The target was an FtsK gamma domain-containing protein from the Parcubacteria group, possibly a single domain of it.

Target sequence: MDDISQILKKAQPKKETNKKIHSELHYWTDIISSAFGEKKKFGMYLGIIKRIGITRARQIFAEIQDSGCESPGKLFVWKSKQTNFKAK

Starting antibody Fv, with heavy chain (HC) and light chain (LC) each numbered sequentially: VH: EVQLVESGGGLIQPGGSLRLSCAASGLTVSKRAMHWVRQAPGKGLEWVSVLTRNGNTNYADSVKGRFTISRNNSKNTLYLQMNSLRAEDTAIYYCARQSFVYFDSWGQGTLVTVSS VL: DIQMTQSPSSVSASVGDRVTITCRASQGIGESLAWYQQKPGKAPQLLIYAADELYSGVPPRFSGSGSGTDFTLTITSLQPEDFASYYCQQTLLLYQTTFGGGTKVEIK

The two are predicted to dock like this:
Amino acid sequence: MDDISQILKKAQPKKETNKKIHSELHYWTDIISSAFGEKKKFGMYLGIIKRIGITRARQIFAEIQDSGCESPGKLFVWKSKQTNFKAK
Amino acid sequence: EVQLVESGGGLIQPGGSLRLSCAASGLTVSKRAMHWVRQAPGKGLEWVSVLTRNGNTNYADSVKGRFTISRNNSKNTLYLQMNSLRAEDTAIYYCARQSFVYFDSWGQGTLVTVSS
Amino acid sequence: DIQMTQSPSSVSASVGDRVTITCRASQGIGESLAWYQQKPGKAPQLLIYAADELYSGVPPRFSGSGSGTDFTLTITSLQPEDFASYYCQQTLLLYQTTFGGGTKVEIK
């Protein structure tokens, strides 16, 4: 949504596809798991973000942070399962 | 122990303006996405507007350009400024707190009647 | 815009009856659906979220089912306090959420 463009501007991607993608995957896993106070669940977040992709994960993250939800980790997990249903 | 109390409703002529207030206790309005939902007499629920934590807004097409959602953080109060009111805006207006994927707290509503 | 079509618009039923209310989304919404109960003169109250999850304090006679476009709320043994209006809500796009038209459950 609107917030995702700001998140993307902080990340400066390069043309090192596979190695850069793995680096960005761990980076965003750390950002998201830390923001939700669930660093101990790093592996869970890594698996989800790998499945849905970094772009989608950042969109969901921005939406959740903008909502003020008290259970952001639970909401992230739930939203990650709702793919392919919305028109956009 | 969350409580939302709407006020500012009343009788108004078409073309007039009103500002509704939603005073909150037990929650901080600036930390949650907050919504207005209305219900015309004898009719169903209609979503009106949202104000998000970061200040983003959205409106139903039926009110876009006429209604403005806002808040005053020091008063912990959500507002709905309603301009160019029409007969079809007659409704009970509720404020609601968004939690997870639902609205878990609602006020009891304030009645707006738009009539000559 | 995701349209929610709710049926029937009203149901006449007796205490102890099984009541089924349906809700259809104009496009797939996964399990992103909530059900609310509204008694006359009161604000809506959440019953079910995520299509089939019972909200805290809601009696187990209420249940929800469905995914994609077709959803059902079931009351397995209607009680006197259940005579009310019921609304579904798509929760996929919460910043542009929409409600069904409502179903009024009345005493026969």

All structures and binding changes described here were computed predictions, not experimental observations.

## Variant 1: HC 32, LC 29

Substituting HC arginine 32 to tyrosine and LC isoleucine 29 to threonine greatly reduced predicted binding relative to the starting design, the first incumbent. In CDR-H1, Arg32 had formed a salt bridge with target Glu70 and a hydrogen bond to the target's Gly68 backbone, whereas LC Ile29 only grazed target Gln82. The variant could not be placed reliably, plausibly because tyrosine lacked the positive charge.

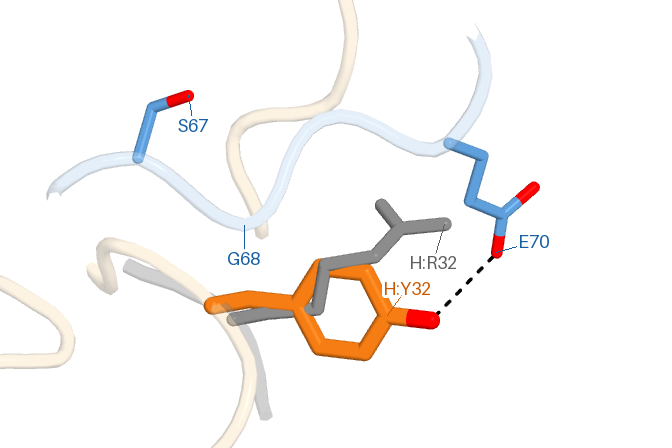
HC arginine 32 to tyrosine near target Ser67, Gly68 and Glu70, with the old side chain gray, the new one orange and target residues blue. Each close-up shows one of several predicted models, with close polar atoms joined by dashes; the text follows the consensus of the predictions, so the two can differ.

## Variant 2: HC 53, LC 32

With HC arginine 53 to leucine and LC serine 32 to alanine, predicted binding improved, making this the incumbent. In CDR-H2, Leu53 lost a hydrogen bond to the target's Gln65 backbone but kept the main-chain bond to Asp66. In CDR-L1, Ala32 settled against target Trp78, which serine had only brushed. A methyl group may have suited that ring better than a hydroxyl.

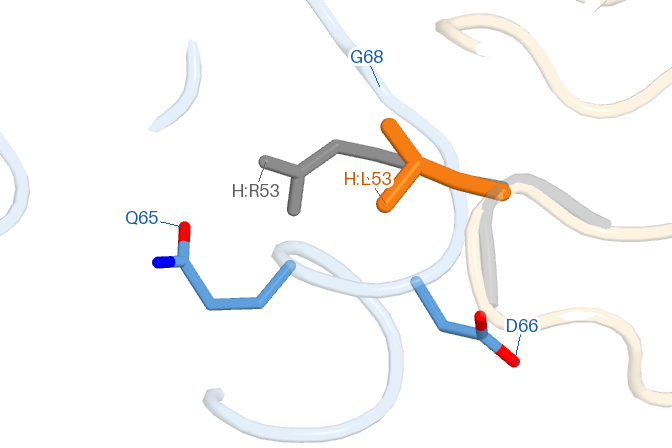
HC arginine 53 to leucine beside target Gln65, Asp66 and Gly68.

## Variant 3: HC 54, LC 93

HC asparagine 54 to arginine, with LC leucine 93 to asparagine, strengthened the modelled interaction, and both were carried forward. Arg54 kept a main-chain hydrogen bond to target Asp66 but lost the side-chain one, while LC Asn93 gave up a marginal contact with target Phe85. The contacts did not explain the gain, though a positive charge near Asp66 may have contributed.

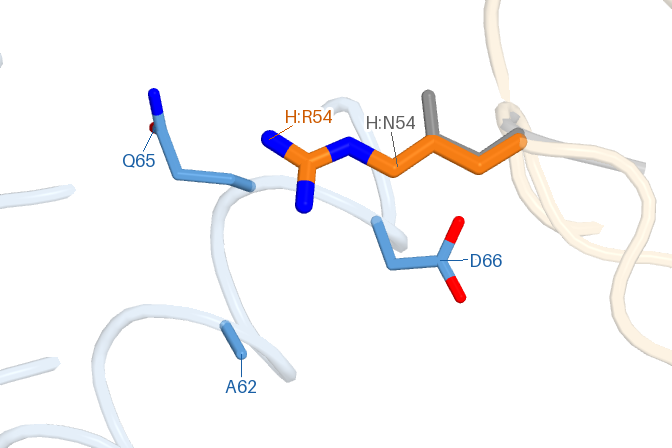
HC asparagine 54 to arginine near target Ala62, Gln65 and Asp66.

## Variant 4: HC 100, LC 31

HC phenylalanine 100 to tryptophan and LC glutamate 31 to valine were together expected to hurt badly. In CDR-H3, Phe100 had rested against Lys74, Leu75 and Trp78 of a target helix; the larger ring lost Lys74, perhaps through poorer fit. LC Val31 kept its main-chain bond to target Gln82 and added contact with Trp78.

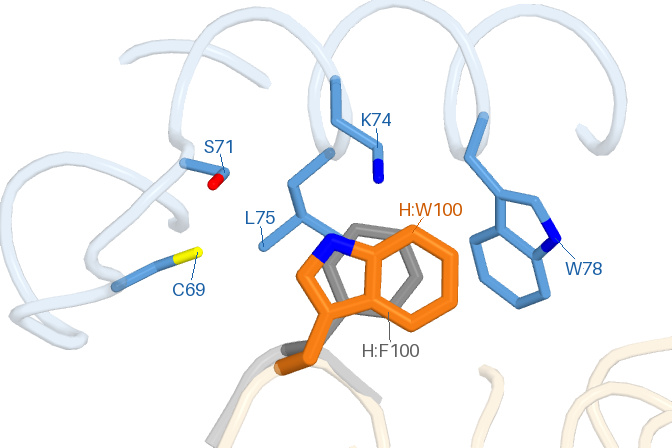
HC phenylalanine 100 to tryptophan among target Cys69, Ser71, Lys74, Leu75 and Trp78.

## Variant 5: LC 31, LC 95

A variant combining LC glutamate 31 to valine with LC tyrosine 95 to lysine was predicted to bind far worse. In CDR-L3, Tyr95's hydrogen bonds to the target backbone at Glu63 and Ser67 gave way to a salt bridge with Asp66. Val31 again reached target Trp78. Since it appeared in variant 4 too, either substitution could have been responsible.

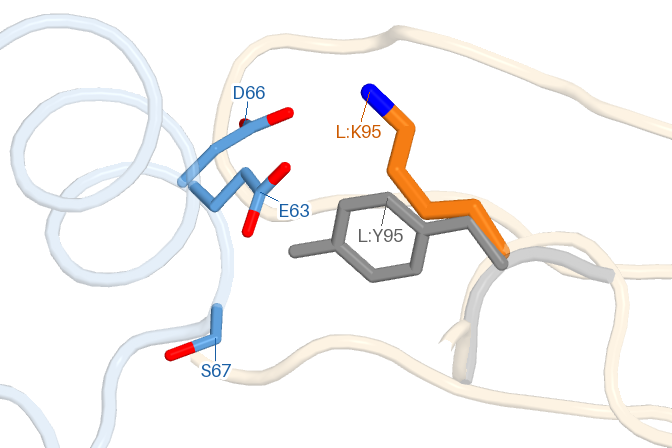
LC tyrosine 95 to lysine near target Glu63, Asp66 and Ser67.

## Variant 6: LC 32

LC alanine 32 to leucine, alone, sharply reduced predicted binding. Alanine had sat against target Trp78, and with leucine no dependable binding arrangement emerged. Both side chains are nonpolar, so the likely problem was bulk.

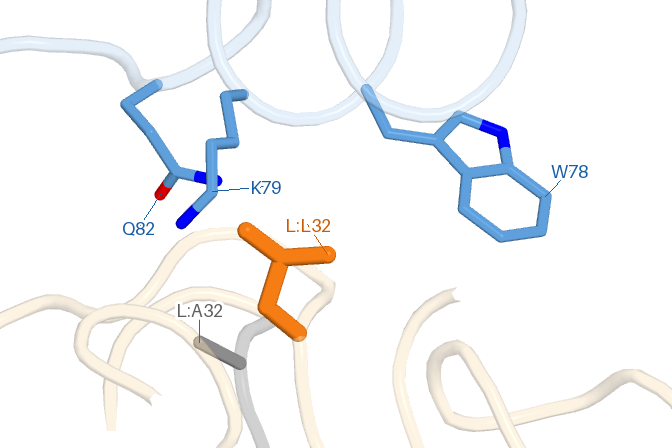
LC alanine 32 to leucine beside target Trp78, Lys79 and Gln82.

## Variant 7: HC 100, LC 91

Changing HC phenylalanine 100 to isoleucine and LC threonine 91 to proline gave a much weaker expected binder. Its position on the target was uncertain. Branched isoleucine may have failed to replace the flat ring against target Lys74, Leu75 and Trp78. Thr91 had hardly reached Trp78, but proline could have distorted CDR-L3.

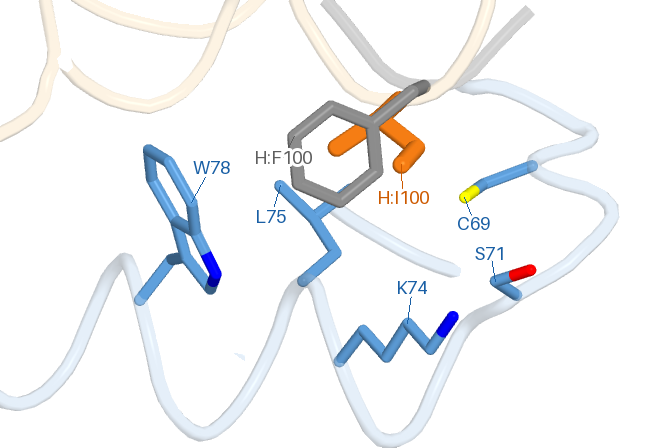
HC phenylalanine 100 to isoleucine among target Cys69, Ser71, Lys74, Leu75 and Trp78.

## Variant 8: HC 53, HC 98

HC leucine 53 to asparagine plus HC glutamine 98 to histidine left predicted binding essentially unchanged, so the incumbent stayed. Asn53 added a hydrogen bond to the target's Gln65 backbone, and His98 made fuller contact with target Ser67. However, HC Arg54 lost its main-chain bond to target Asp66, possibly offsetting these gains.

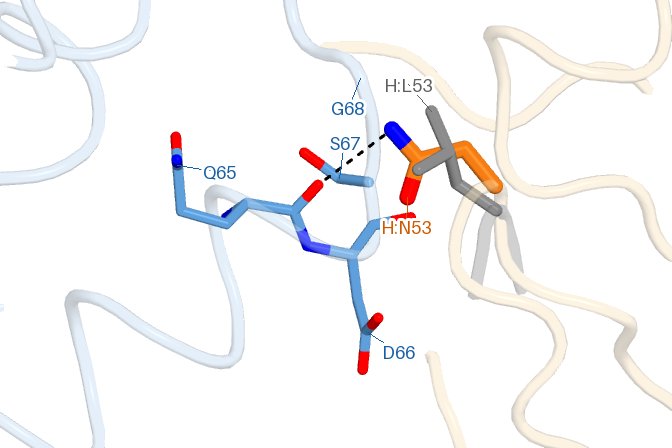
HC leucine 53 to asparagine beside target Gln65, Asp66, Ser67 and Gly68.

## Variant 9: HC 53, HC 55

The modelled interaction became far weaker with HC leucine 53 to aspartate and HC glycine 55 to alanine. Leu53 had lain against target Asp66, with Gly55 at its fringe, and the variant found no convincing placement. Aspartate may have repelled Asp66, or alanine may have strained a turn that needed glycine.

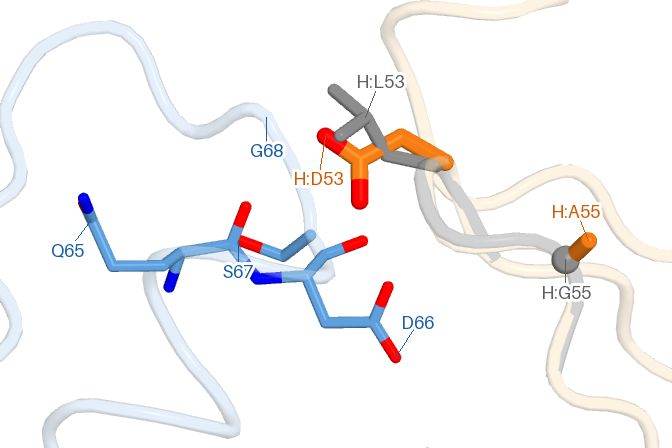
HC leucine 53 to aspartate and glycine 55 to alanine, laid onto the earlier design's pose, near target Gln65, Asp66, Ser67 and Gly68.

## Variant 10: HC 54

On its own, HC arginine 54 to aspartate was expected to hurt severely. Arginine had touched and hydrogen-bonded to target Asp66; with aspartate, the complex could not be modelled reliably. Because neutral asparagine had also been accommodated here, repulsion between carboxylates was the likeliest explanation.

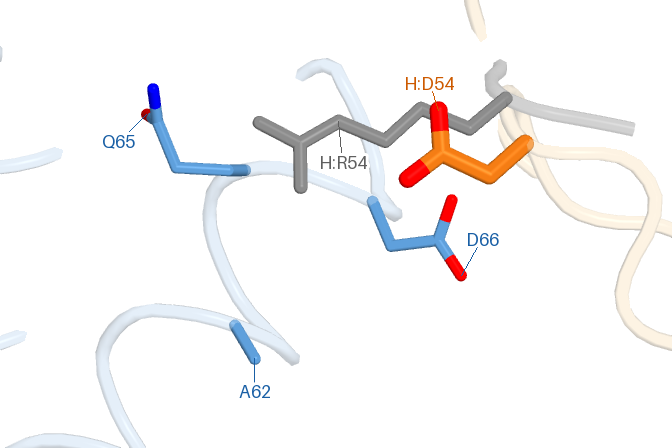
HC arginine 54 to aspartate near target Ala62, Gln65 and Asp66.

## Variant 11: HC 101, LC 29

After HC valine 101 to histidine and LC isoleucine 29 to threonine, predicted binding was reduced. His101 kept valine's contact with target Trp78 and added Leu75, but HC Phe100 lost Trp78, suggesting crowding within CDR-H3. LC Thr29 also lost a faint contact with target Phe85.

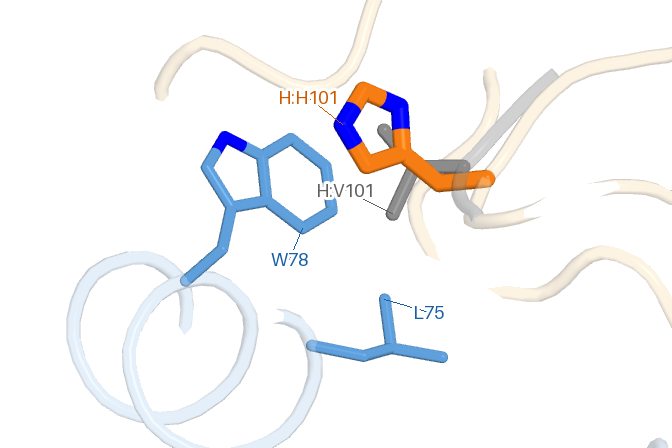
HC valine 101 to histidine beside target Leu75 and Trp78.

## Variant 12: HC 53

HC leucine 53 to arginine, a reversion, was predicted to bind better and became the incumbent. Arg53 regained its hydrogen bond to the target's Gln65 backbone and also touched Gly68. HC Arg54 exchanged its main-chain bond to target Asp66 for a salt bridge and bonded to the target's Ala62 backbone, while LC Tyr95 gained contact with Asp66.

The substitution thus seemed to act partly through its neighbours. It also suggested that variant 2's gain had come from LC Ala32, although HC 54 and LC 93 had since changed.

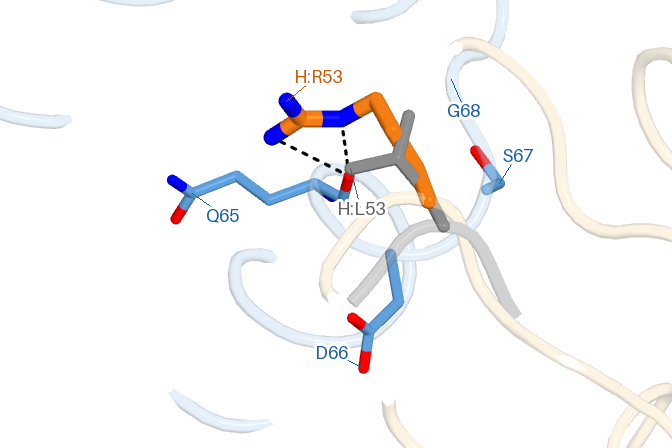
HC leucine 53 to arginine beside target Gln65, Asp66, Ser67 and Gly68.

## Variant 13: HC 101, LC 29

HC valine 101 to methionine with LC isoleucine 29 to methionine produced a weaker expected binder. Met101 still contacted target Trp78, and LC Met29 lost only a glancing contact with target Phe85. These small differences did not clearly account for the decline.

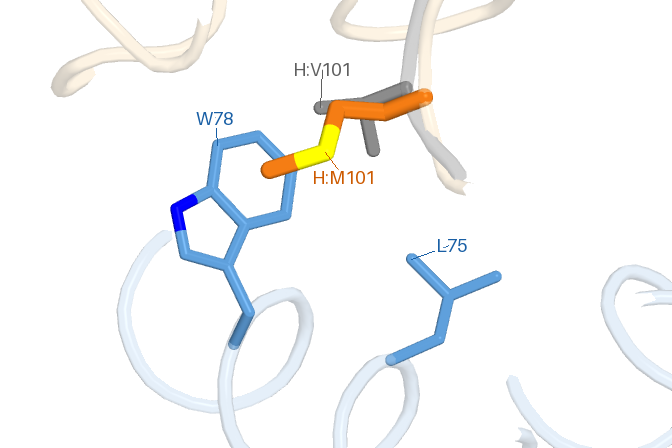
HC valine 101 to methionine beside target Leu75 and Trp78.

## Variant 14: HC 54, LC 92

With HC arginine 54 to proline and LC leucine 92 to asparagine, the modelled interaction weakened drastically. No trustworthy complex was obtained. Proline could offer neither Arg54's salt bridge to target Asp66 nor its side-chain hydrogen bonding, and asparagine replaced a nonpolar partner of target Phe85. Either loss might have mattered.

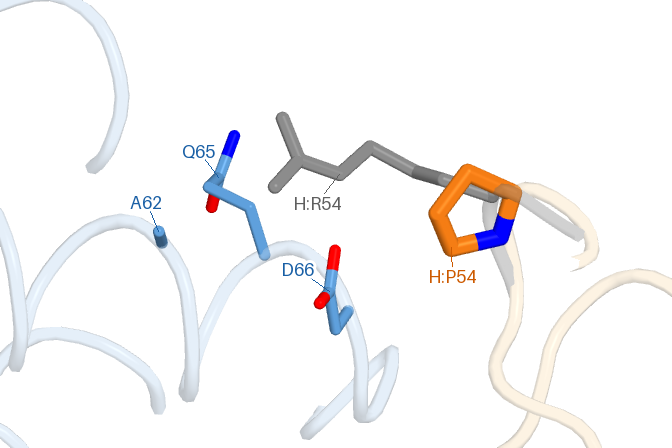
HC arginine 54 to proline near target Ala62, Gln65 and Asp66.

## Variant 15: HC 32

The single substitution HC arginine 32 to glycine reduced predicted binding. The salt bridge to target Glu70 and hydrogen bond to target Gly68 vanished, and HC Ala33 no longer nestled against target Ser67. The side chain appeared both to bind the target loop and to support its neighbour.

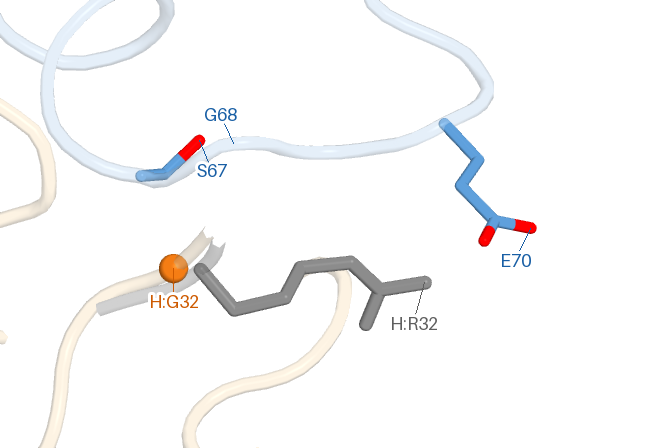
HC arginine 32 to glycine near target Ser67, Gly68 and Glu70.

## Variant 16: HC 32

Predicted binding was about unchanged with HC arginine 32 to lysine, and the incumbent was retained. Lysine preserved the salt bridge to target Glu70 and the hydrogen bond to target Gly68, though it lay less closely against the latter. Alongside the tyrosine and glycine variants, this implied that a long, positive side chain was what counted.

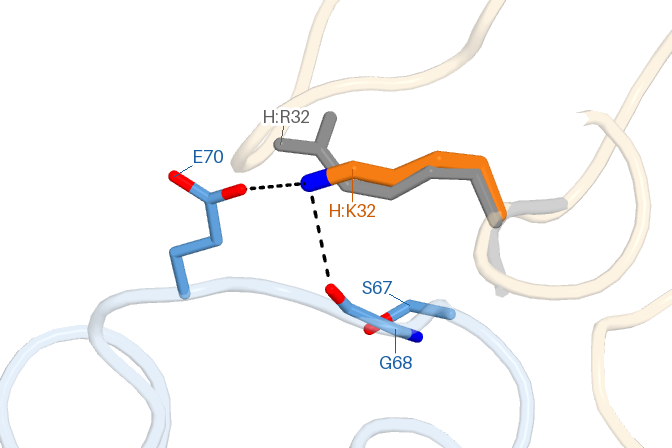
HC arginine 32 to lysine near target Ser67, Gly68 and Glu70.

## Variant 17: HC 100, LC 28

HC phenylalanine 100 to isoleucine, paired with LC glycine 28 to aspartate, was predicted to bind much worse. As in variant 7, the placement was unreliable. Gly28 had only skimmed target Phe85, so suspicion fell on losing the ring against target Lys74, Leu75 and Trp78, although isoleucine was never tested alone.

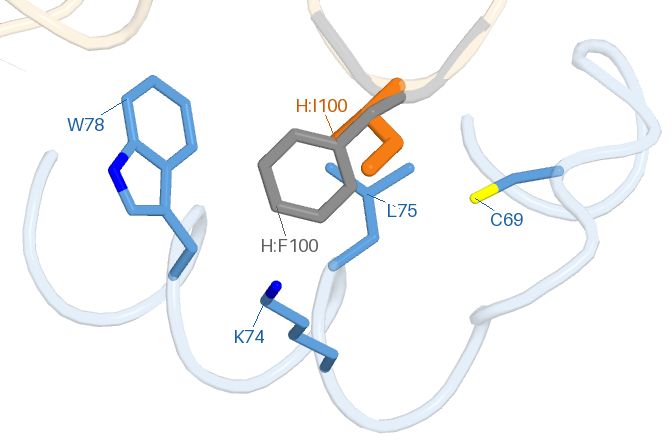
HC phenylalanine 100 to isoleucine, laid onto the earlier design's pose, near target Cys69, Lys74, Leu75 and Trp78.

## The final design and the target's preferences

Variant 12 was the best overall, confidently modelled and predicted to bind far better than the start. It retained HC asparagine 54 to arginine, LC serine 32 to alanine and LC leucine 93 to asparagine.

Final sequence: VH: EVQLVESGGGLIQPGGSLRLSCAASGLTVSKRAMHWVRQAPGKGLEWVSVLTRRGNTNYADSVKGRFTISRNNSKNTLYLQMNSLRAEDTAIYYCARQSFVYFDSWGQGTLVTVSS VL: DIQMTQSPSSVSASVGDRVTITCRASQGIGEALAWYQQKPGKAPQLLIYAADELYSGVPPRFSGSGSGTDFTLTITSLQPEDFASYYCQQTLNLYQTTFGGGTKVEIK

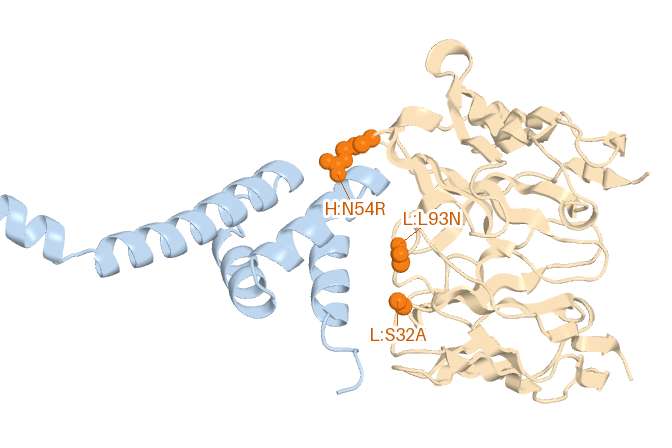
The whole final complex, with the target pale blue, the binder pale orange and side chains differing from the start as orange spheres.

Around the target's acidic Asp66 and Glu70, the predictions favored positive, hydrogen-bonding side chains: arginine or lysine at HC 32, and arginine at HC 53 and 54. HC Thr52 and Asn56 added hydrogen bonds to Asp66, while HC Ala33 and LC Tyr95 bonded to nearby target backbone.

Around target Trp78, they favored closely fitting nonpolar residues: phenylalanine at HC 100, valine at HC 101 and alanine at LC 32. LC Ala50 also met Trp78, LC Glu31 bonded to target Gln82, and LC Leu92 lay against target Phe85. Support for HC 100, HC 101, LC 31, LC 92 and LC 95 came only from paired substitutions.

The clearest things to avoid, by these predictions, were negative charge at HC 54, loss of the positive side chain at HC 32 and extra bulk at LC 32. Proline in the contacting loops was also suspect, though never isolated.